The target was a cystatin domain of potato (Solanum tuberosum) multicystatin.

Target sequence: KTGGIINVPNPNSPEFQDLARFAVQDYNNTQNAHLEFVENLNVKEQLVSGMMYYITLAATDAGNKKEYEAKIWVKEWEDFKKVIDFKLVGNDSAK

Starting nanobody, numbered sequentially along the chain: QVQLQESGGGLVQAGGSLRLSCAASGNTSGLRYFGWYRQAPGKEREFVAAITVDGGTEYADSVKGRFTISRDNAKNTVYLQMNSLKPEDTAVYYCASGLKRYWGQGTQVTVSS

The predicted pose of the binder on its target:
């Protein structure tokens, strides 16, 4: 059963910050990068087999604050979580 | 911060029933689902049942048809009705939420033959 994508209230609650840090650490490990998590900007969820989370987060890359989107699949009852996608989507510099 | 408190455990004969409760307090507005887990001595903690904010439920195969999870949103409480209990259901039962960030203290269920 698949639900629609809906906004999660309180995107910076500790549980969502932990999930975002998991995604940043995964990216750092797989890409040999050194991003430092700053904050979540938005969290969306979708009921799938488990829950799919779409997190817009800020992290610093060599001191420069940038925005990323992470897609994380969580099956909490199986102790499973997997970063499905993690990409740079913008930076916080104004034009 | 969220606090979860289980209650309703105890000693029961095989074939009997128990109803566990998990009361949530604190900043609960961001909690999207609740789960029951159990751990028997010498075994890893295992999933029992979960209920989402939309009312969807999931059950471990070992408890399907015997256990029912439900919630009372007005009381911020989740229940686990356990029927047809077996000795292998003996365990400490835990309530969890917040992507397993928040756990209750556990309540002992002992099923005698």
């Amino acid at each position: 059963k698949t639900g629609g994508i809906i906004n999660v209230p309180n995107p910076n609650s500790p549980e969502f910050q932990d999930l975002a840090r998991f995604a940043v650490q995964d990216y750092n490990n797989t890409q040999n990068a050194h991003l430092e998590f700053v904050e979540n900007l938005n969290v969306k969820e979708q009921l799938v087999s488990g829950m799919m989370y779409y997190i817009t987060l800020a992290a610093t890359d060599a001191g420069n604050k940038k925005e990323y989107e992470a897609k994380i699949w969580v099956k909490e009852w199986e102790d499973f979580k997997k970063v499905i996608d993690f990409k740079l989507v913008g930076n916080d510099s104004a034009k | 911060q969220v606090q979860l408190q289980e209650s309703g455990g105890g000693l029961v004969q095989a074939g009997g029933s128990l109803r566990l409760s998990c009361a949530a307090s604190g900043n609960t507005s961001g909690l999207r689902y609740f789960g029951w887990y159990r751990q028997a001595p010498g075994k890893e903690r295992e999933f029992v049942a979960a209920i989402t904010v939309d009312g969807g439920t999931e059950y471990a195969d070992s408890v399907k048809g015997r256990f029912t999870i439900s919630r009372d949103n007005a009381k911020n409480t989740v229940y686990l009705q356990m029927n047809s209990l077996k000795p292998e259901d003996t365990a400490v039962y835990y309530c969890a939420s917040g992507l397993k960030r928040y756990w209750g203290q556990g309540t002992q269920v002992t099923v005698s033959s």

All structures and binding changes here were computed, not measured.

G30S/Y33V/D54N, placed in the starting nanobody, shifted predicted binding very favorably and became the best design so far. In CDR1, S30 hydrogen-bonded to target S13 and E15 and lay against F16, where glycine had made only glancing contacts. V33 gave up tyrosine's hydrogen bond to target E76 but touched both E76 and W77. N54 in CDR2 removed a negative charge near target E45. No single swap could be credited.

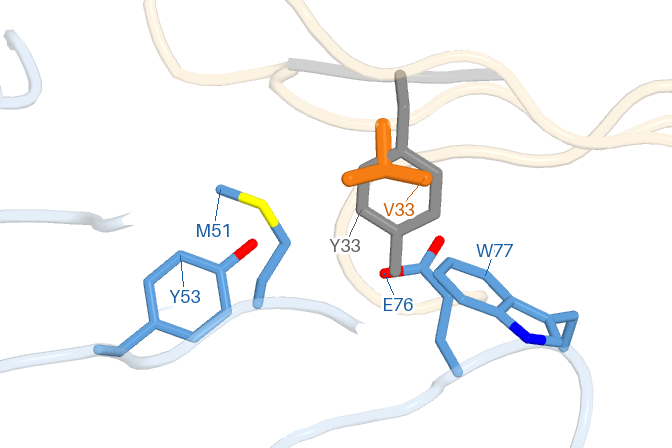
Y33V, with the old side chain gray, the new one orange, and target M51, Y53, E76 and W77 blue. These views use one predicted model apiece and draw its polar contacts as dashes; a bond that most other predictions lack is treated as absent in the text.

The effect of S30N/A50Y on predicted binding was detrimental. N30 reached target N10 and kept the bond to S13, but lost E15 and F16, suggesting that the shorter serine fitted better. Y50 in CDR2 only touched target W77, as alanine already had.

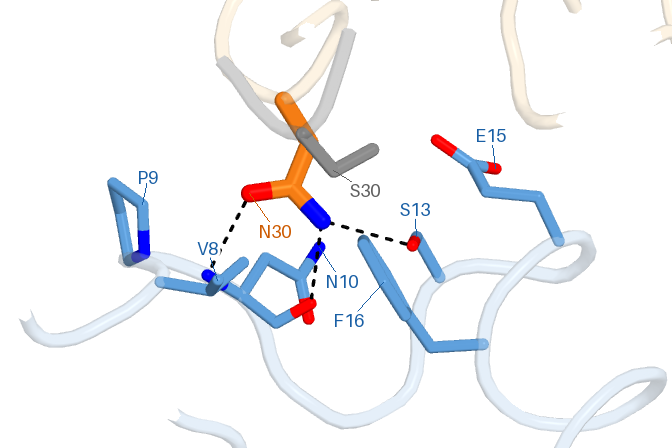
S30N beside target N10, S13, E15 and F16.

Versus the best design so far, the A50Y/Y102P variant was probably a much weaker binder. The model could not place it reliably. Proline in CDR3 removed the hydroxyl with which Y102 had bonded to target E15, and may also have distorted the loop.

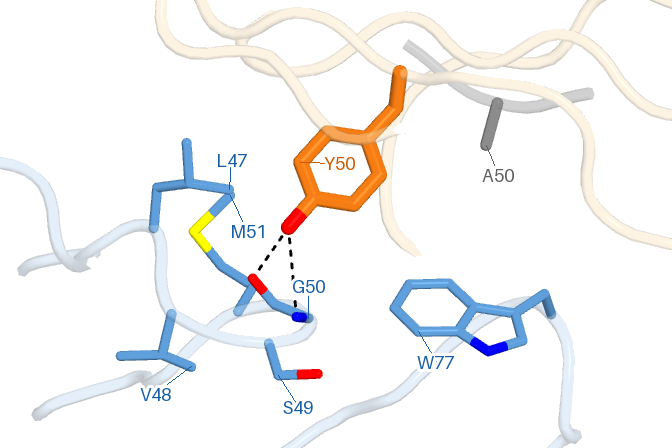
A50Y beside target L47, M51 and W77.

V33R/E58M/R101I shifted predicted binding very unfavorably. R33 only grazed the target's E76 and W77, where valine had sat snugly. I101 in CDR3 stayed against the target's helix but could not form arginine's salt bridge to D18. M58 in CDR2 kept the contact with target W77.

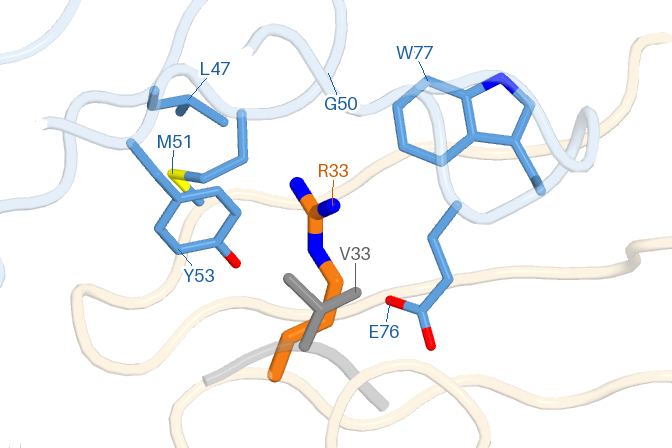
V33R beside target M51, Y53, E76 and W77.

The effect of T57D/K100R on predicted binding was favorable, and both swaps were carried forward. In CDR3, lysine had hydrogen-bonded to the backbone of target E76 and formed a salt bridge with D79. R100 traded that bridge for plain contact, bonded to the backbones of both E76 and W77, and engaged E76 through its own backbone. Position 57 in CDR2 stayed clear of the target, so arginine's extra donors were the likelier, though unproven, cause.

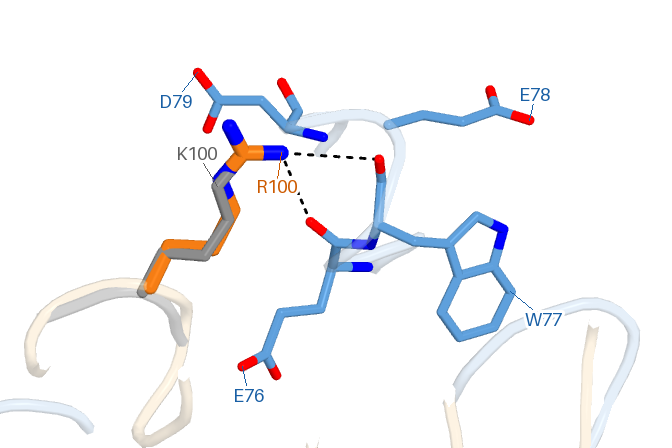
K100R beside target E76, W77, E78 and D79.

The N27H/S30I/R100K variant was probably a much weaker binder than the best design so far. I30 touched target N10 and S13 but had no hydroxyl to bond with S13 and E15. K100 regained the salt bridge to target D79 while losing the bond to the W77 backbone. Position 27 in CDR1 made no lasting contact either way.

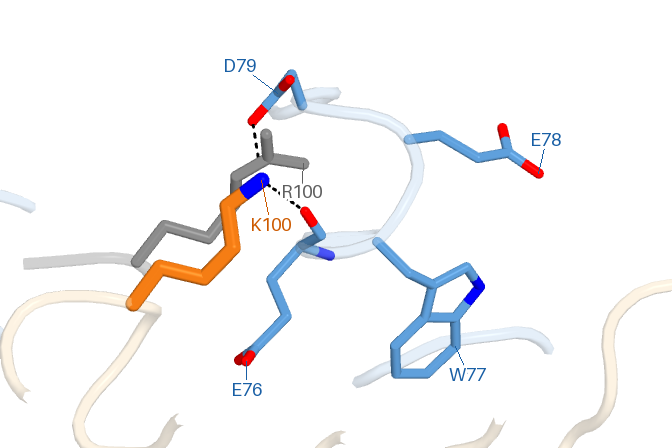
R100K beside target E76, W77, E78 and D79.

G98V/R100Y shifted predicted binding very unfavorably. Y100 kept none of arginine's hold on the target's E76–D79 stretch, and V98 in CDR3 merely brushed E76. The nanobody settled in a different position, and its S30 lost both hydrogen bonds.

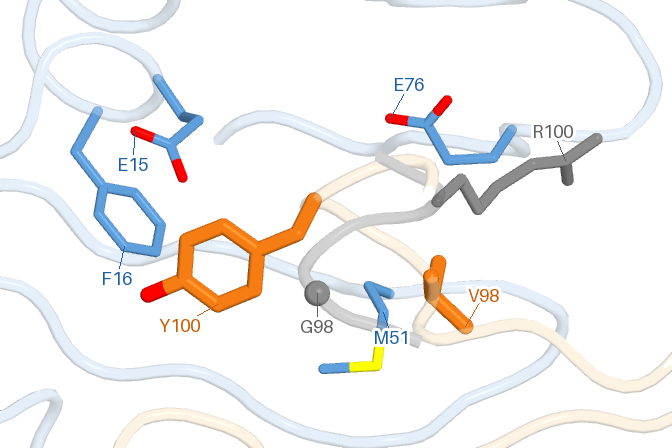
G98V and R100Y near target E15, F16, M51 and E76, with the old binder laid onto the new pose.

The effect of E58G/G98L/R100K on predicted binding was strongly detrimental, with no dependable binding mode. The swaps removed a side chain that had rested on target W77, undid the arginine, and put bulk where glycine had sat near target E15 and E76. Lysine had been tolerated earlier, so it seemed unlikely to be the whole explanation.

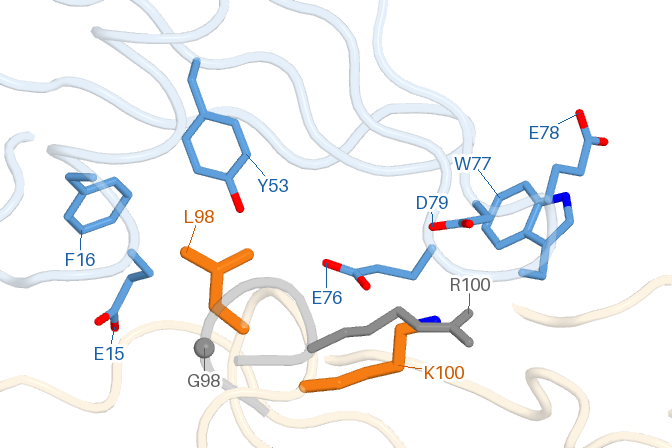
G98L and R100K near target E15, E76, W77 and D79.

Against the best design so far, the S30R/Y102A variant was probably a far weaker binder. Its placement was uncertain. Both swaps removed hydroxyls that had bonded to target E15, and arginine's opposite charge apparently did not compensate.

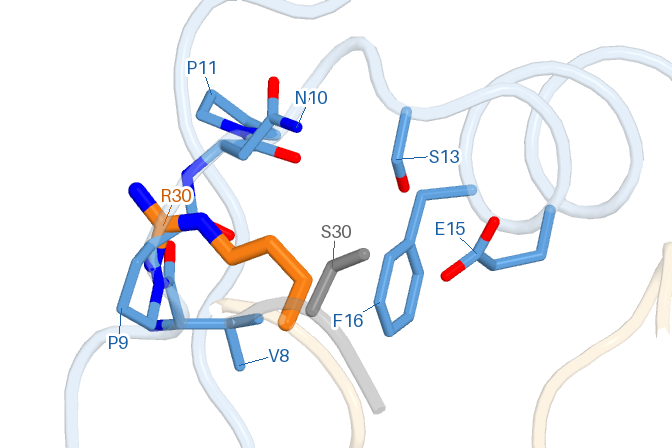
S30R near target N10, S13, E15 and F16, with the variant laid onto the earlier design's pose.

L31R/R100S shifted predicted binding very unfavorably, again without a trustworthy complex. Serine was presumably too short to replace arginine's bonds to the backbones of target E76 and W77. L31 in CDR1 had only skimmed target E15, so its contacts explained little.

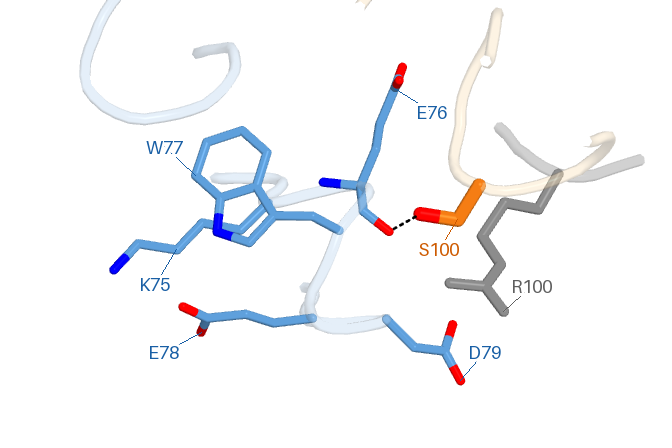
R100S beside target E76, W77 and D79.

The effect of N54R/L99F on predicted binding was favorable, making this the best design so far. N54 had hydrogen-bonded to target E45 and touched M51. R54 formed a salt bridge with E45, bonded to the G4 backbone, and lay along I6, L47 and M51. In CDR3, F99 kept leucine's contacts with target E15, L19 and Y53 and added F16, V74 and E76, appearing to fill this largely hydrophobic pocket better. Binder G98 also gained a backbone bond to E76. Either swap, or both, could have brought the gain.

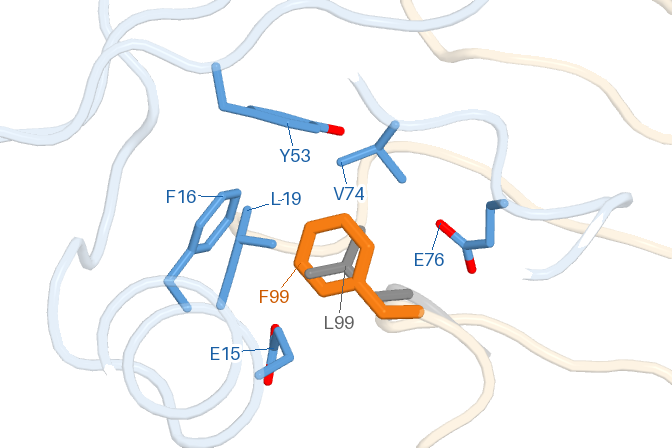
L99F among target E15, F16, L19, Y53, V74 and E76.

Versus that design, the S30A/F99Y variant was probably a much weaker binder. A30 still touched target F16 but lost the bonds to S13 and E15. Y99 kept target V74 and E76 but lost E15, F16, L19 and Y53, as though the pocket could not accommodate the added hydroxyl.

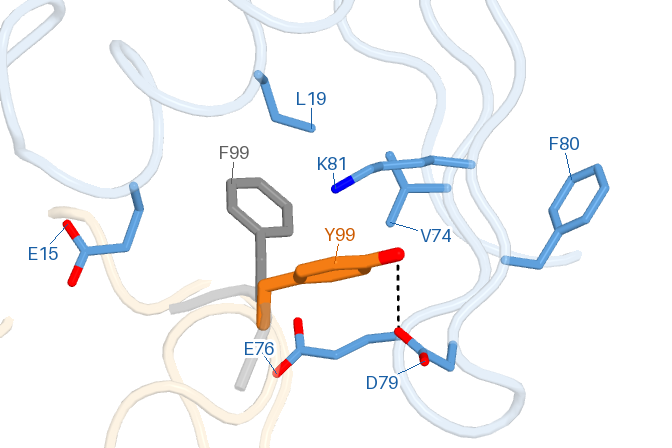
F99Y near target E15, L19, V74 and E76.

V33I/T52S/Y102A shifted predicted binding very unfavorably and left the docking unresolved. I33 added bulk beside target E76 and W77, S52 in CDR2 shortened a side chain that had touched target M51, and A102 gave up the bond to target E15. All three variants that replaced Y102 lacked a reliable placement, although each carried other swaps.

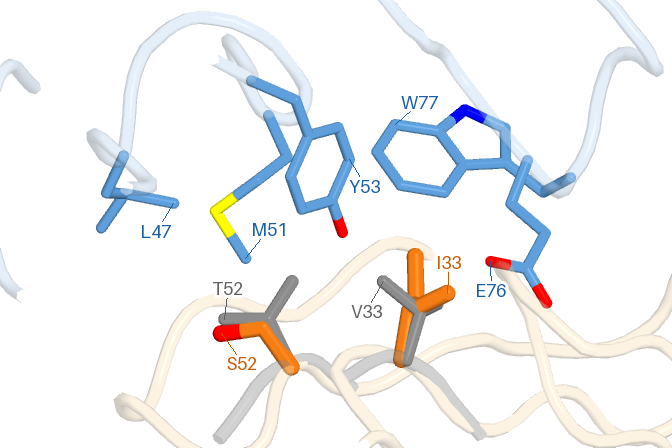
V33I and T52S near target M51, E76 and W77, with the variant laid onto the earlier design's pose.

The effect of V33Y/R54D on predicted binding was strongly detrimental. These reversions to the starting residues put a negative charge close to target E45, probably replacing attraction with repulsion. Of arginine's other partners, D54 kept only L47. Y33 touched target E76 but not W77.

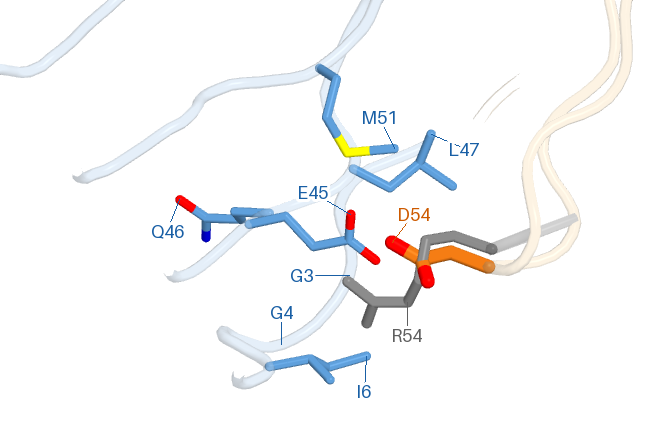
R54D beside target G4, I6, E45, L47 and M51.

The S30I/S97W variant was probably far weaker as a binder than the best design so far. I30 again lost the bonds to target S13 and E15, while W97 in CDR3, despite its size, only grazed target E76, as serine had. Binder R54 also lost its salt bridge to E45.

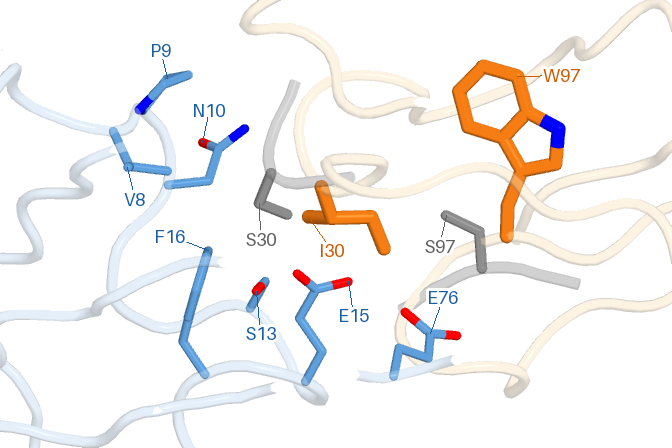
S30I and S97W near target N10, S13, E15, F16 and E76.

R54D/F99R shifted predicted binding very unfavorably, and no credible complex emerged. Aspartate presumably faced repulsion from target E45 again, and a charged arginine seemed ill-suited to the pocket lined by target F16, L19 and V74.

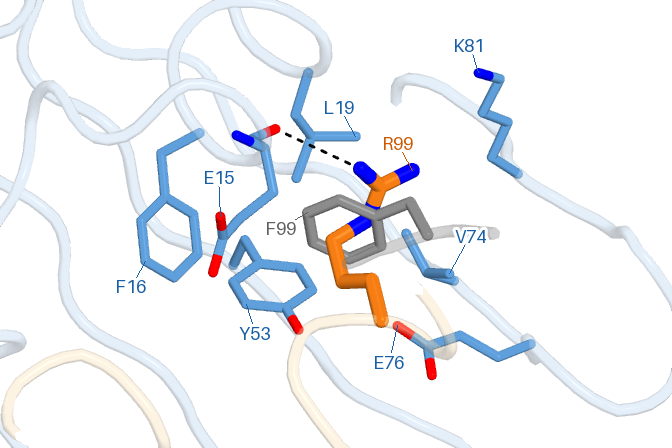
F99R among target E15, F16, L19, Y53 and V74.

The effect of S29R/V33N/G98N on predicted binding was strongly detrimental. N33 and N98 hydrogen-bonded to target E76 and E15, respectively, but the valine's contact with W77 and the glycine's backbone bond to E76 disappeared. R29 in CDR1 left target P9, and neighboring S30 lost S13, E15 and F16. The new bonds apparently did not repay those losses.

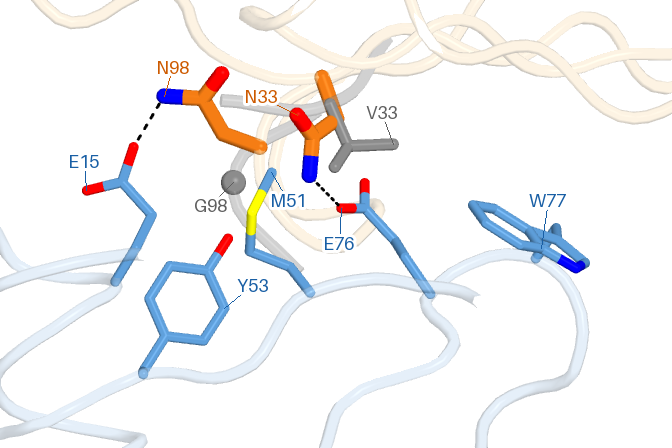
V33N and G98N near target E15, Y53, E76 and W77.

The best design overall carried G30S/Y33V/D54R/T57D/L99F/K100R. It had a confidently modelled interface and was predicted to bind far better than the start.

Final sequence: QVQLQESGGGLVQAGGSLRLSCAASGNTSSLRVFGWYRQAPGKEREFVAAITVRGGDEYADSVKGRFTISRDNAKNTVYLQMNSLKPEDTAVYYCASGFRRYWGQGTQVTVSS

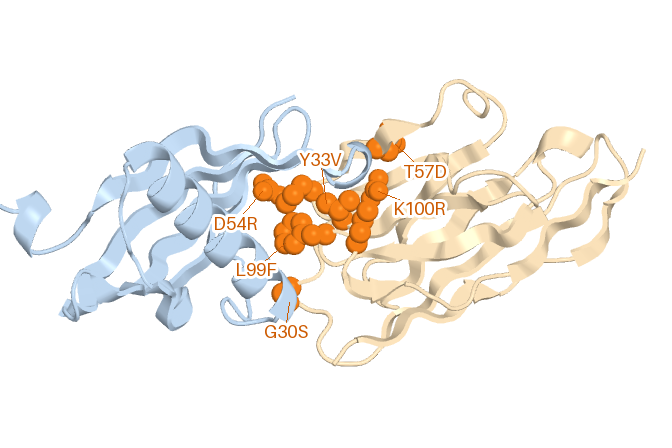
The final complex, with the target pale blue, the binder pale orange, and side chains that differ from the start as orange spheres.

Since swaps always came in groups, the preferences at each position were inferred. In CDR3, the predictions favored phenylalanine at 99 for the target's F16/L19/Y53/V74 pocket, glycine at 98 beside E76, and arginine at 100 to bond to the E76 and W77 backbones. They also favored keeping R101 opposite target D18 and Y102 opposite E15. In CDR1, they favored serine at 30 for target S13 and E15, and a compact valine at 33 against E76 and W77. In CDR2, they favored arginine at 54, pairing with target E45 while lying along I6, L47 and M51. Binder R32 also paired with E45, and F47, A50 and E58 surrounded target W77.

The predictions disfavored a negative charge at 54, tyrosine or arginine at 99, added bulk at 30, 33 or 98, and losing the hydroxyl at 30 or 102. Arginine suited this acidic surface at particular positions, but variants that introduced it at 29, 30, 31, 33 or 99 were all predicted to bind much more weakly.